How does a protein grip a helical surface where greasy methionine, leucine and valine side chains lie among charged ones? It has to cover the nonpolar atoms without stranding a charge away from water. That is the problem posed by our target, a cytochrome C from unclassified Flavobacteriaceae, and the binder is a nanobody. Every structure and every effect on binding here is a computational prediction, with nothing measured.

The target: MRFIFLIILLSTSSLAQQSSGDSYMRGQMLYVDFCVRCHLPDGTGETGLIPPLANADFLQDIQATVQSIKYGIHGPITVNGLIYNNTMAPMGLENDEIADVTNYILNSWGNSADVIVTEAYVREIKETK

The starting nanobody: QVQLQESGGGLVQAGGSLRLSCAASGYTFSIRSMGWYRQAPGKEREFVAAINRDGNTIYADSVKGRFTISRDNAKNTVYLQMNSLKPEDTAVYYCAALTRRDYSELYWGQGTQVTVSS

Predicted structure:
Amino acid sequence: MRFIFLIILLSTSSLAQQSSGDSYMRGQMLYVDFCVRCHLPDGTGETGLIPPLANADFLQDIQATVQSIKYGIHGPITVNGLIYNNTMAPMGLENDEIADVTNYILNSWGNSADVIVTEAYVREIKETK
Amino acid sequence: QVQLQESGGGLVQAGGSLRLSCAASGYTFSIRSMGWYRQAPGKEREFVAAINRDGNTIYADSVKGRFTISRDNAKNTVYLQMNSLKPEDTAVYYCAALTRRDYSELYWGQGTQVTVSS
């Protein structure tokens, strides 16, 4: 029983690694389609107008990141010590697409995350006032 | 259930041009966006260009102004016109399609070799 479970874990680890790699590439295509016009291919945004995603401290809060994509966000927010007071409307992405684009963002341009965002996680995220 | 077939790769001298094509077949009504990635030996696959259903286009900085992506929706085909080619453009070029039925899925072509000699 334990040995079979360990073999299953190794299989799920390999599958999870492949799945996160697939999520990253799907996320990139979604980023290019929905995000890049504002945040740019290098995630730098526009200082004072469009917050950066590259090395962005805001992204350390994964829940807030997902909420921003799912429901939109309006200022004021602070990113890397600068205040941004604009509005990002929700893009109409589905929960699996939000997970994929979030995984891409969290692991691009100097960002890294220890977790993989899932569709189930995104589904449970609710809008805050 | 989407198949992608690239064509148009080959050997060209620096400064030359190539036109790549990628024809999609199968459940093509589910395609939302298509694009091109490339992979040089010993490097990770990198983004080149994408085009969405509405015809909006985005390019990697390294190719902007030299490459043009376009699509023919009637033929379910995307093209990559590559001008002013440089040796650093040498890679296998992969067509990619992002589809949506129940979930988003990413499909890849077999790849076509582009070699730019100096």

Numbering runs sequentially along each chain, with no antibody scheme, and substitutions are always in the binder. At the outset, the binder's framework and CDR2 lie against target M25, Q28, M29 and V32, while CDR3 reaches toward target D96 and E97. This design is our first lead.

## R32A

Introduced into CDR1, R32A gives a predicted affinity that is essentially conserved. The arginine only grazes target F34, and alanine finds no lasting partner, although binder R100 now meets F34. The long side chain appears dispensable, and the lead stands.

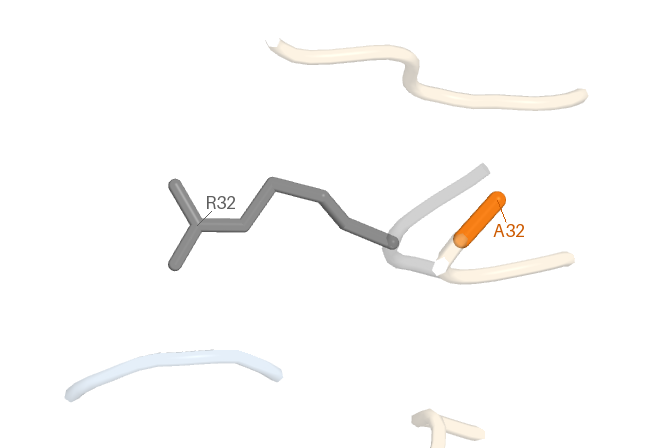
R32A, with the old side chain gray and the new one orange; target residues, blue in these close-ups, are too distant to be drawn. Each close-up shows one of several predicted models, with close polar atoms joined by dashes; the discussion ignores those that don't recur across predictions.

## A96R

Relative to the current lead, A96R seems to strongly disfavor complex formation in the model. This CDR3 alanine just brushes target M29, and with arginine no reliable pose emerges. A long, charged side chain probably cannot fit beside that methionine.

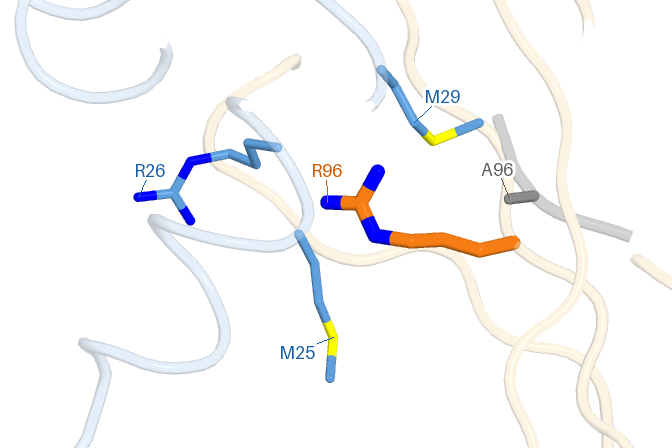
A96R, shown with target M25, R26 and M29.

## S33N

For S33N, predicted binding moves neither up nor down appreciably. The CDR1 serine makes only glancing contact with target M29, whereas asparagine rests against it and hydrogen-bonds to its backbone. Binder R32 also settles against target F34. These additions bring no clear advantage, so serine stays.

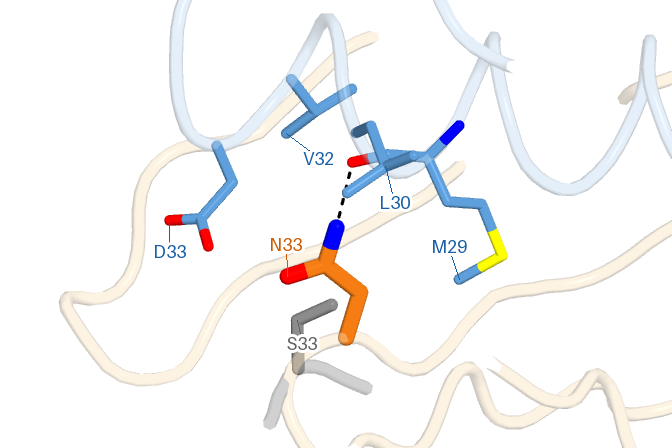
S33N, shown with target M29, L30, V32 and D33.

## N56V

Engineered into CDR2, N56V preserves modelled binding. Asparagine hydrogen-bonds to target R37, and valine leans against that arginine instead. Polar and nonpolar contact look interchangeable here, and we keep the lead.

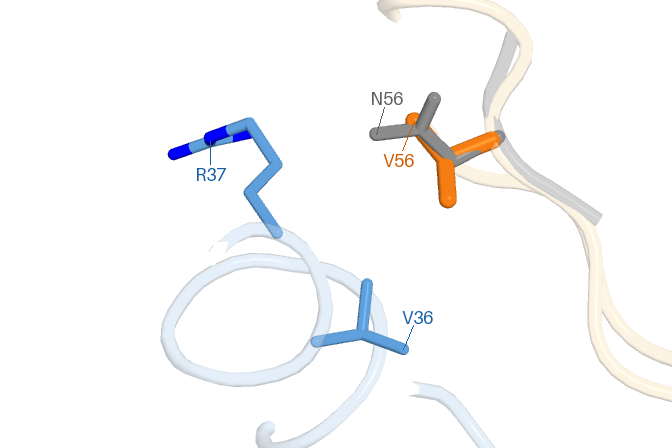
N56V, shown with target V36 and R37.

## Y103H

With Y103H included, the binder is expected to outbind the current lead. The CDR3 tyrosine lies against target D96, while histidine only skims D96 and E97. Nearby, binder R100 gains contact with target F34, and the backbone of binder S104 hydrogen-bonds to target E97. The smaller ring may let the loop settle better. We carry Y103H forward.

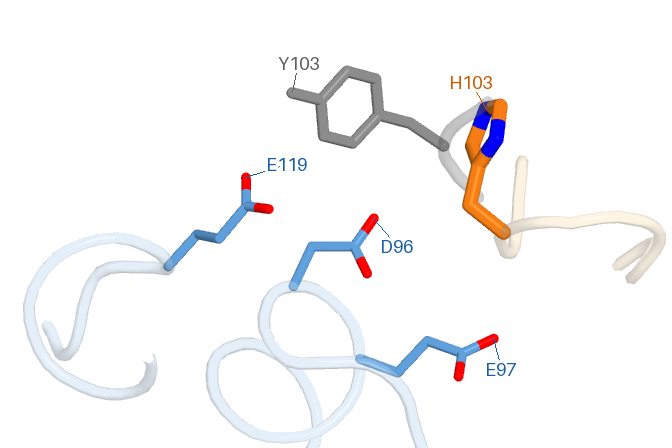
Y103H, shown with target D96, E97 and E119.

## S33F

S33F gives a predicted affinity that is severely compromised. In the current lead, this serine nestles against target M29 and hydrogen-bonds to its backbone. Phenylalanine yields no trustworthy pose, plausibly because its ring is too bulky and cannot supply that bond.

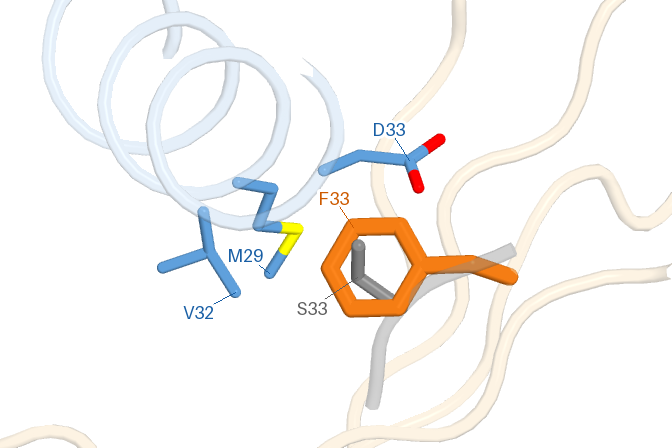
S33F, shown with target M29, V32 and D33.

## S33G

In the model, S33G seems to disfavor complex formation. Glycine loses the hydrogen bond to target M29 and scarcely reaches it. Binder L98 picks up target R26, but binder R100 and S104 lose hydrogen bonds to target G92 and E97, respectively. The serine may therefore help position the wider interface.

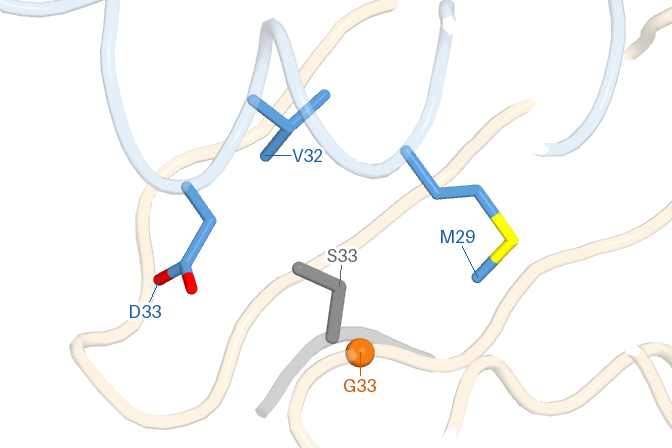
S33G, shown with target M29, V32 and D33.

## L106D

With L106D, the direction of predicted binding is steeply downward. This CDR3 leucine covers target M25 and R26, and aspartate leaves the complex without a dependable pose. One could imagine a salt bridge to R26, but losing nonpolar cover and burying a carboxylate beside methionine probably cost more.

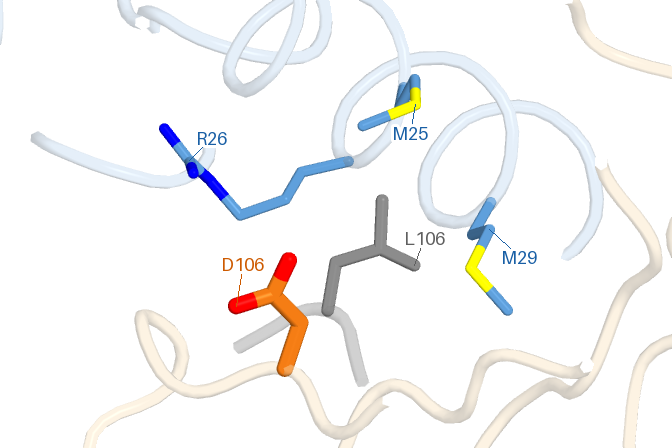
L106D, shown with target M25, R26 and M29.

## S104K

Placed in CDR3, S104K leaves modelled binding about where it is. Serine hydrogen-bonds to target E97 through both side chain and backbone. Lysine instead forms salt bridges with target D96 and E119, and its backbone bonds to target R26. Elsewhere, binder R32 swaps its salt bridge from target D33 to E97, and binder R100 loses target F34 and G92. Gains and losses apparently cancel, so the lead is unchanged.

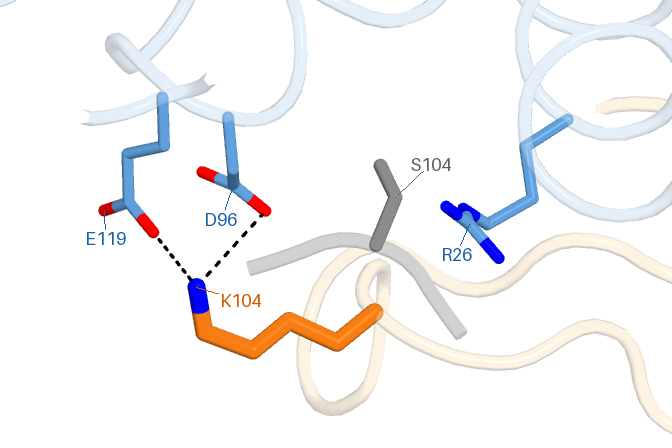
S104K, shown with target R26, D96 and E119.

## S104Y

Carrying S104Y, the binder is predicted to outperform the current lead. Where serine engages target E97, tyrosine spreads across target R26, L30, D96, E97 and D100, and hydrogen-bonds to D100. An aromatic ring with a polar tip suits such a mixed surface, which may outweigh binder R100 losing its bond to target G92. The lead becomes Y103H+S104Y.

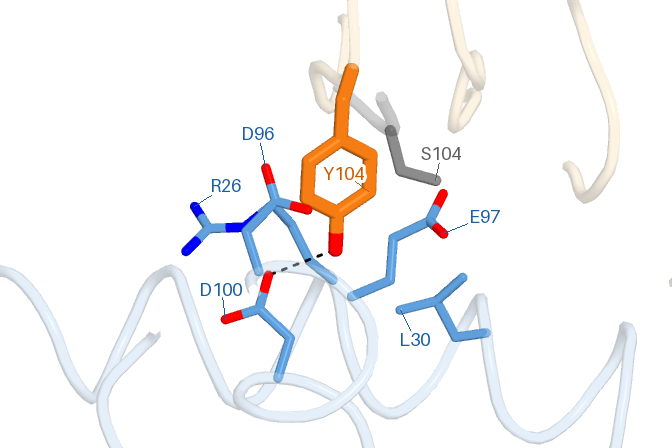
S104Y, shown with target R26, L30, D96, E97 and D100.

## I51F

Introduced into CDR2, I51F gives a much poorer predicted affinity. Both side chains are at the very edge of contact with target V32, and binder L106 loses its contact with target M29. That hardly explains so large a drop; perhaps the ring disturbs the nanobody's own packing.

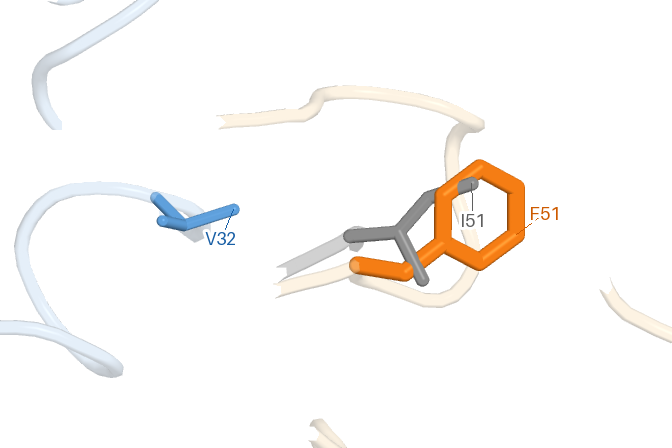
I51F, shown with target V32.

## S33L

Against the current lead, S33L is predicted to disfavor the complex. Serine now hydrogen-bonds to target D33 as well as the M29 backbone. Leucine touches target M29, V32 and D33 but makes neither bond. Binder N52 shifts from target V32 to D33, and binder N56 leaves target V36. Nonpolar bulk seems a poor exchange for the hydroxyl.

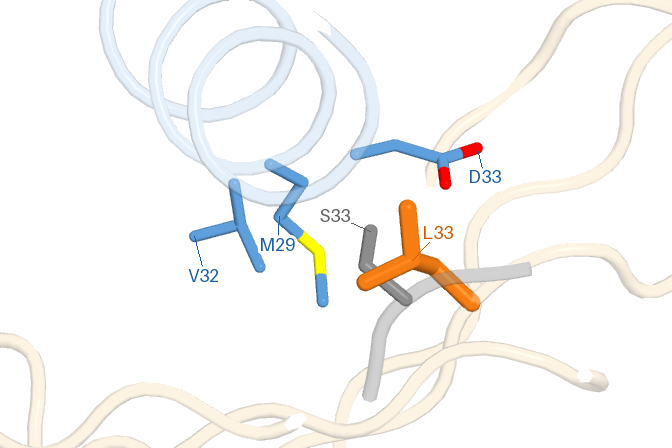
S33L, shown with target M29, V32 and D33.

## L106P

For L106P, predicted binding falls sharply. Leucine here spans target M25, R26 and M29, while proline produces no credible pose. Proline is nonpolar too, but it has less reach and constrains the backbone. Taken with aspartate, this suggests the position needs leucine's shape as well as its greasiness.

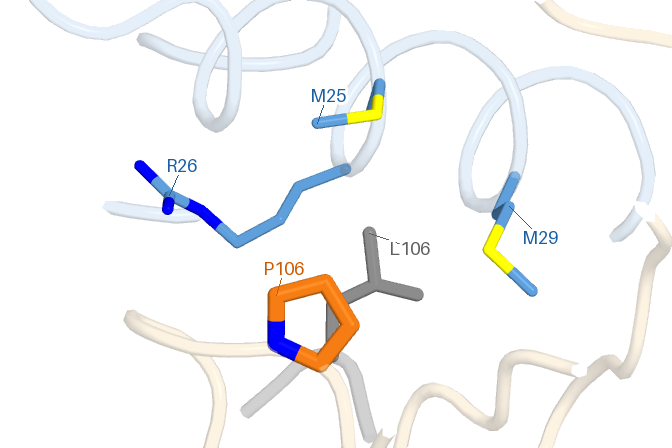
L106P, shown with target M25, R26 and M29.

## Y104N

Engineered into the current lead, Y104N loosens modelled binding. Asparagine hydrogen-bonds to target R26, D96 and D100 and still touches E97, but gives up tyrosine's broad coverage, including target L30. Binder L106 also loses target M29. Since serine and lysine likewise trail tyrosine, the ring's packing probably matters more than extra polar links.

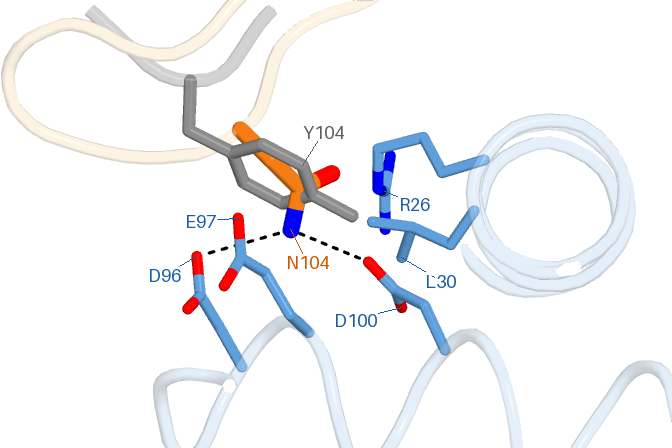
Y104N, shown with target R26, L30, D96, E97 and D100.

## G35M

As long as it carries G35M, the binder is expected to underperform the current lead. This CDR1 glycine hardly meets target M29, whereas methionine presses against Q28 and M29. The added contact does not account for the decline, though crowding is a possibility.

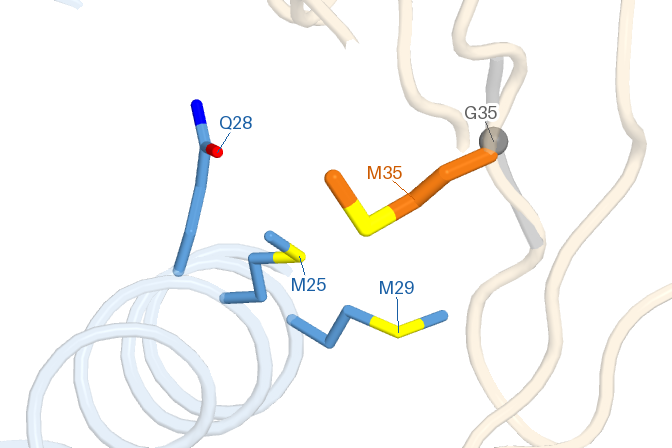
G35M, shown with target M25, Q28 and M29.

## S33N with Y103H+S104Y

Introduced into this later lead, S33N gives a predicted affinity that is badly compromised. Asparagine keeps the contact and backbone bond with target M29 but loses serine's bond to target D33. Binder N52 takes up D33, and binder N56 meets target R37. The same substitution is neutral in the starting design, where serine has no D33 bond to lose. That may explain the difference, though not clearly its size.

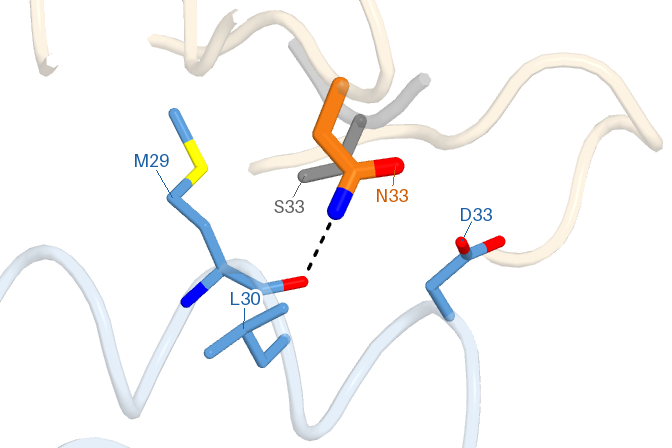
S33N, shown with target M29, L30 and D33.

## R32G

Relative to the current lead, R32G seems to favor complex formation in the model. Arginine and glycine both make only marginal contact with target D33, while binder A50 gains contact with target V32. Direct contacts explain little. Alanine is neutral in the starting design, so either glycine's backbone freedom or the changed background could matter. We keep R32G.

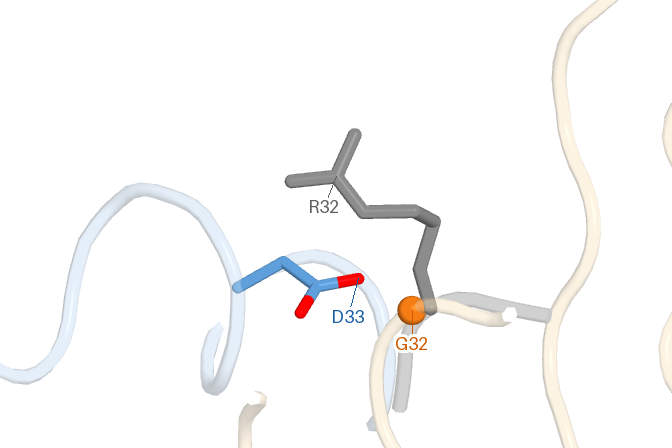
R32G, shown with target D33.

## What this target asks of a binder

The best design overall is R32G+Y103H+S104Y, with a confidently modelled interface and predicted binding far better than the start.

Its sequence: QVQLQESGGGLVQAGGSLRLSCAASGYTFSIGSMGWYRQAPGKEREFVAAINRDGNTIYADSVKGRFTISRDNAKNTVYLQMNSLKPEDTAVYYCAALTRRDHYELYWGQGTQVTVSS

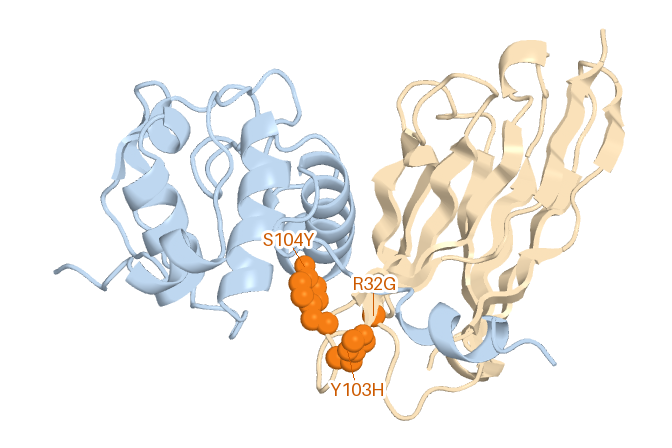
The final complex, with the target pale blue, the binder pale orange and the side chains at R32G+Y103H+S104Y as orange spheres.

The predictions favor nonpolar cover over the target's methionines. Binder L106 spans target M25, R26 and M29, flanked by binder L98, Y37 and W108, while binder A50 and I58 cover target V32. On the mixed patch around target L30 and D100, they favor tyrosine at binder position 104, with histidine preferred to tyrosine at 103. At binder position 33 they favor serine, small enough to fit and able to hydrogen-bond to both target D33 and the M29 backbone, with glycine beside it at 32.

At the rim, binder D54 and R100 form salt bridges with target R37 and E97, respectively, though no mutant tests them directly. The predictions argue against aspartate or proline at binder position 106, against replacing serine 33, and against added bulk at 35, 51 or 96. On this surface, extra contacts alone are no guarantee of better predicted binding.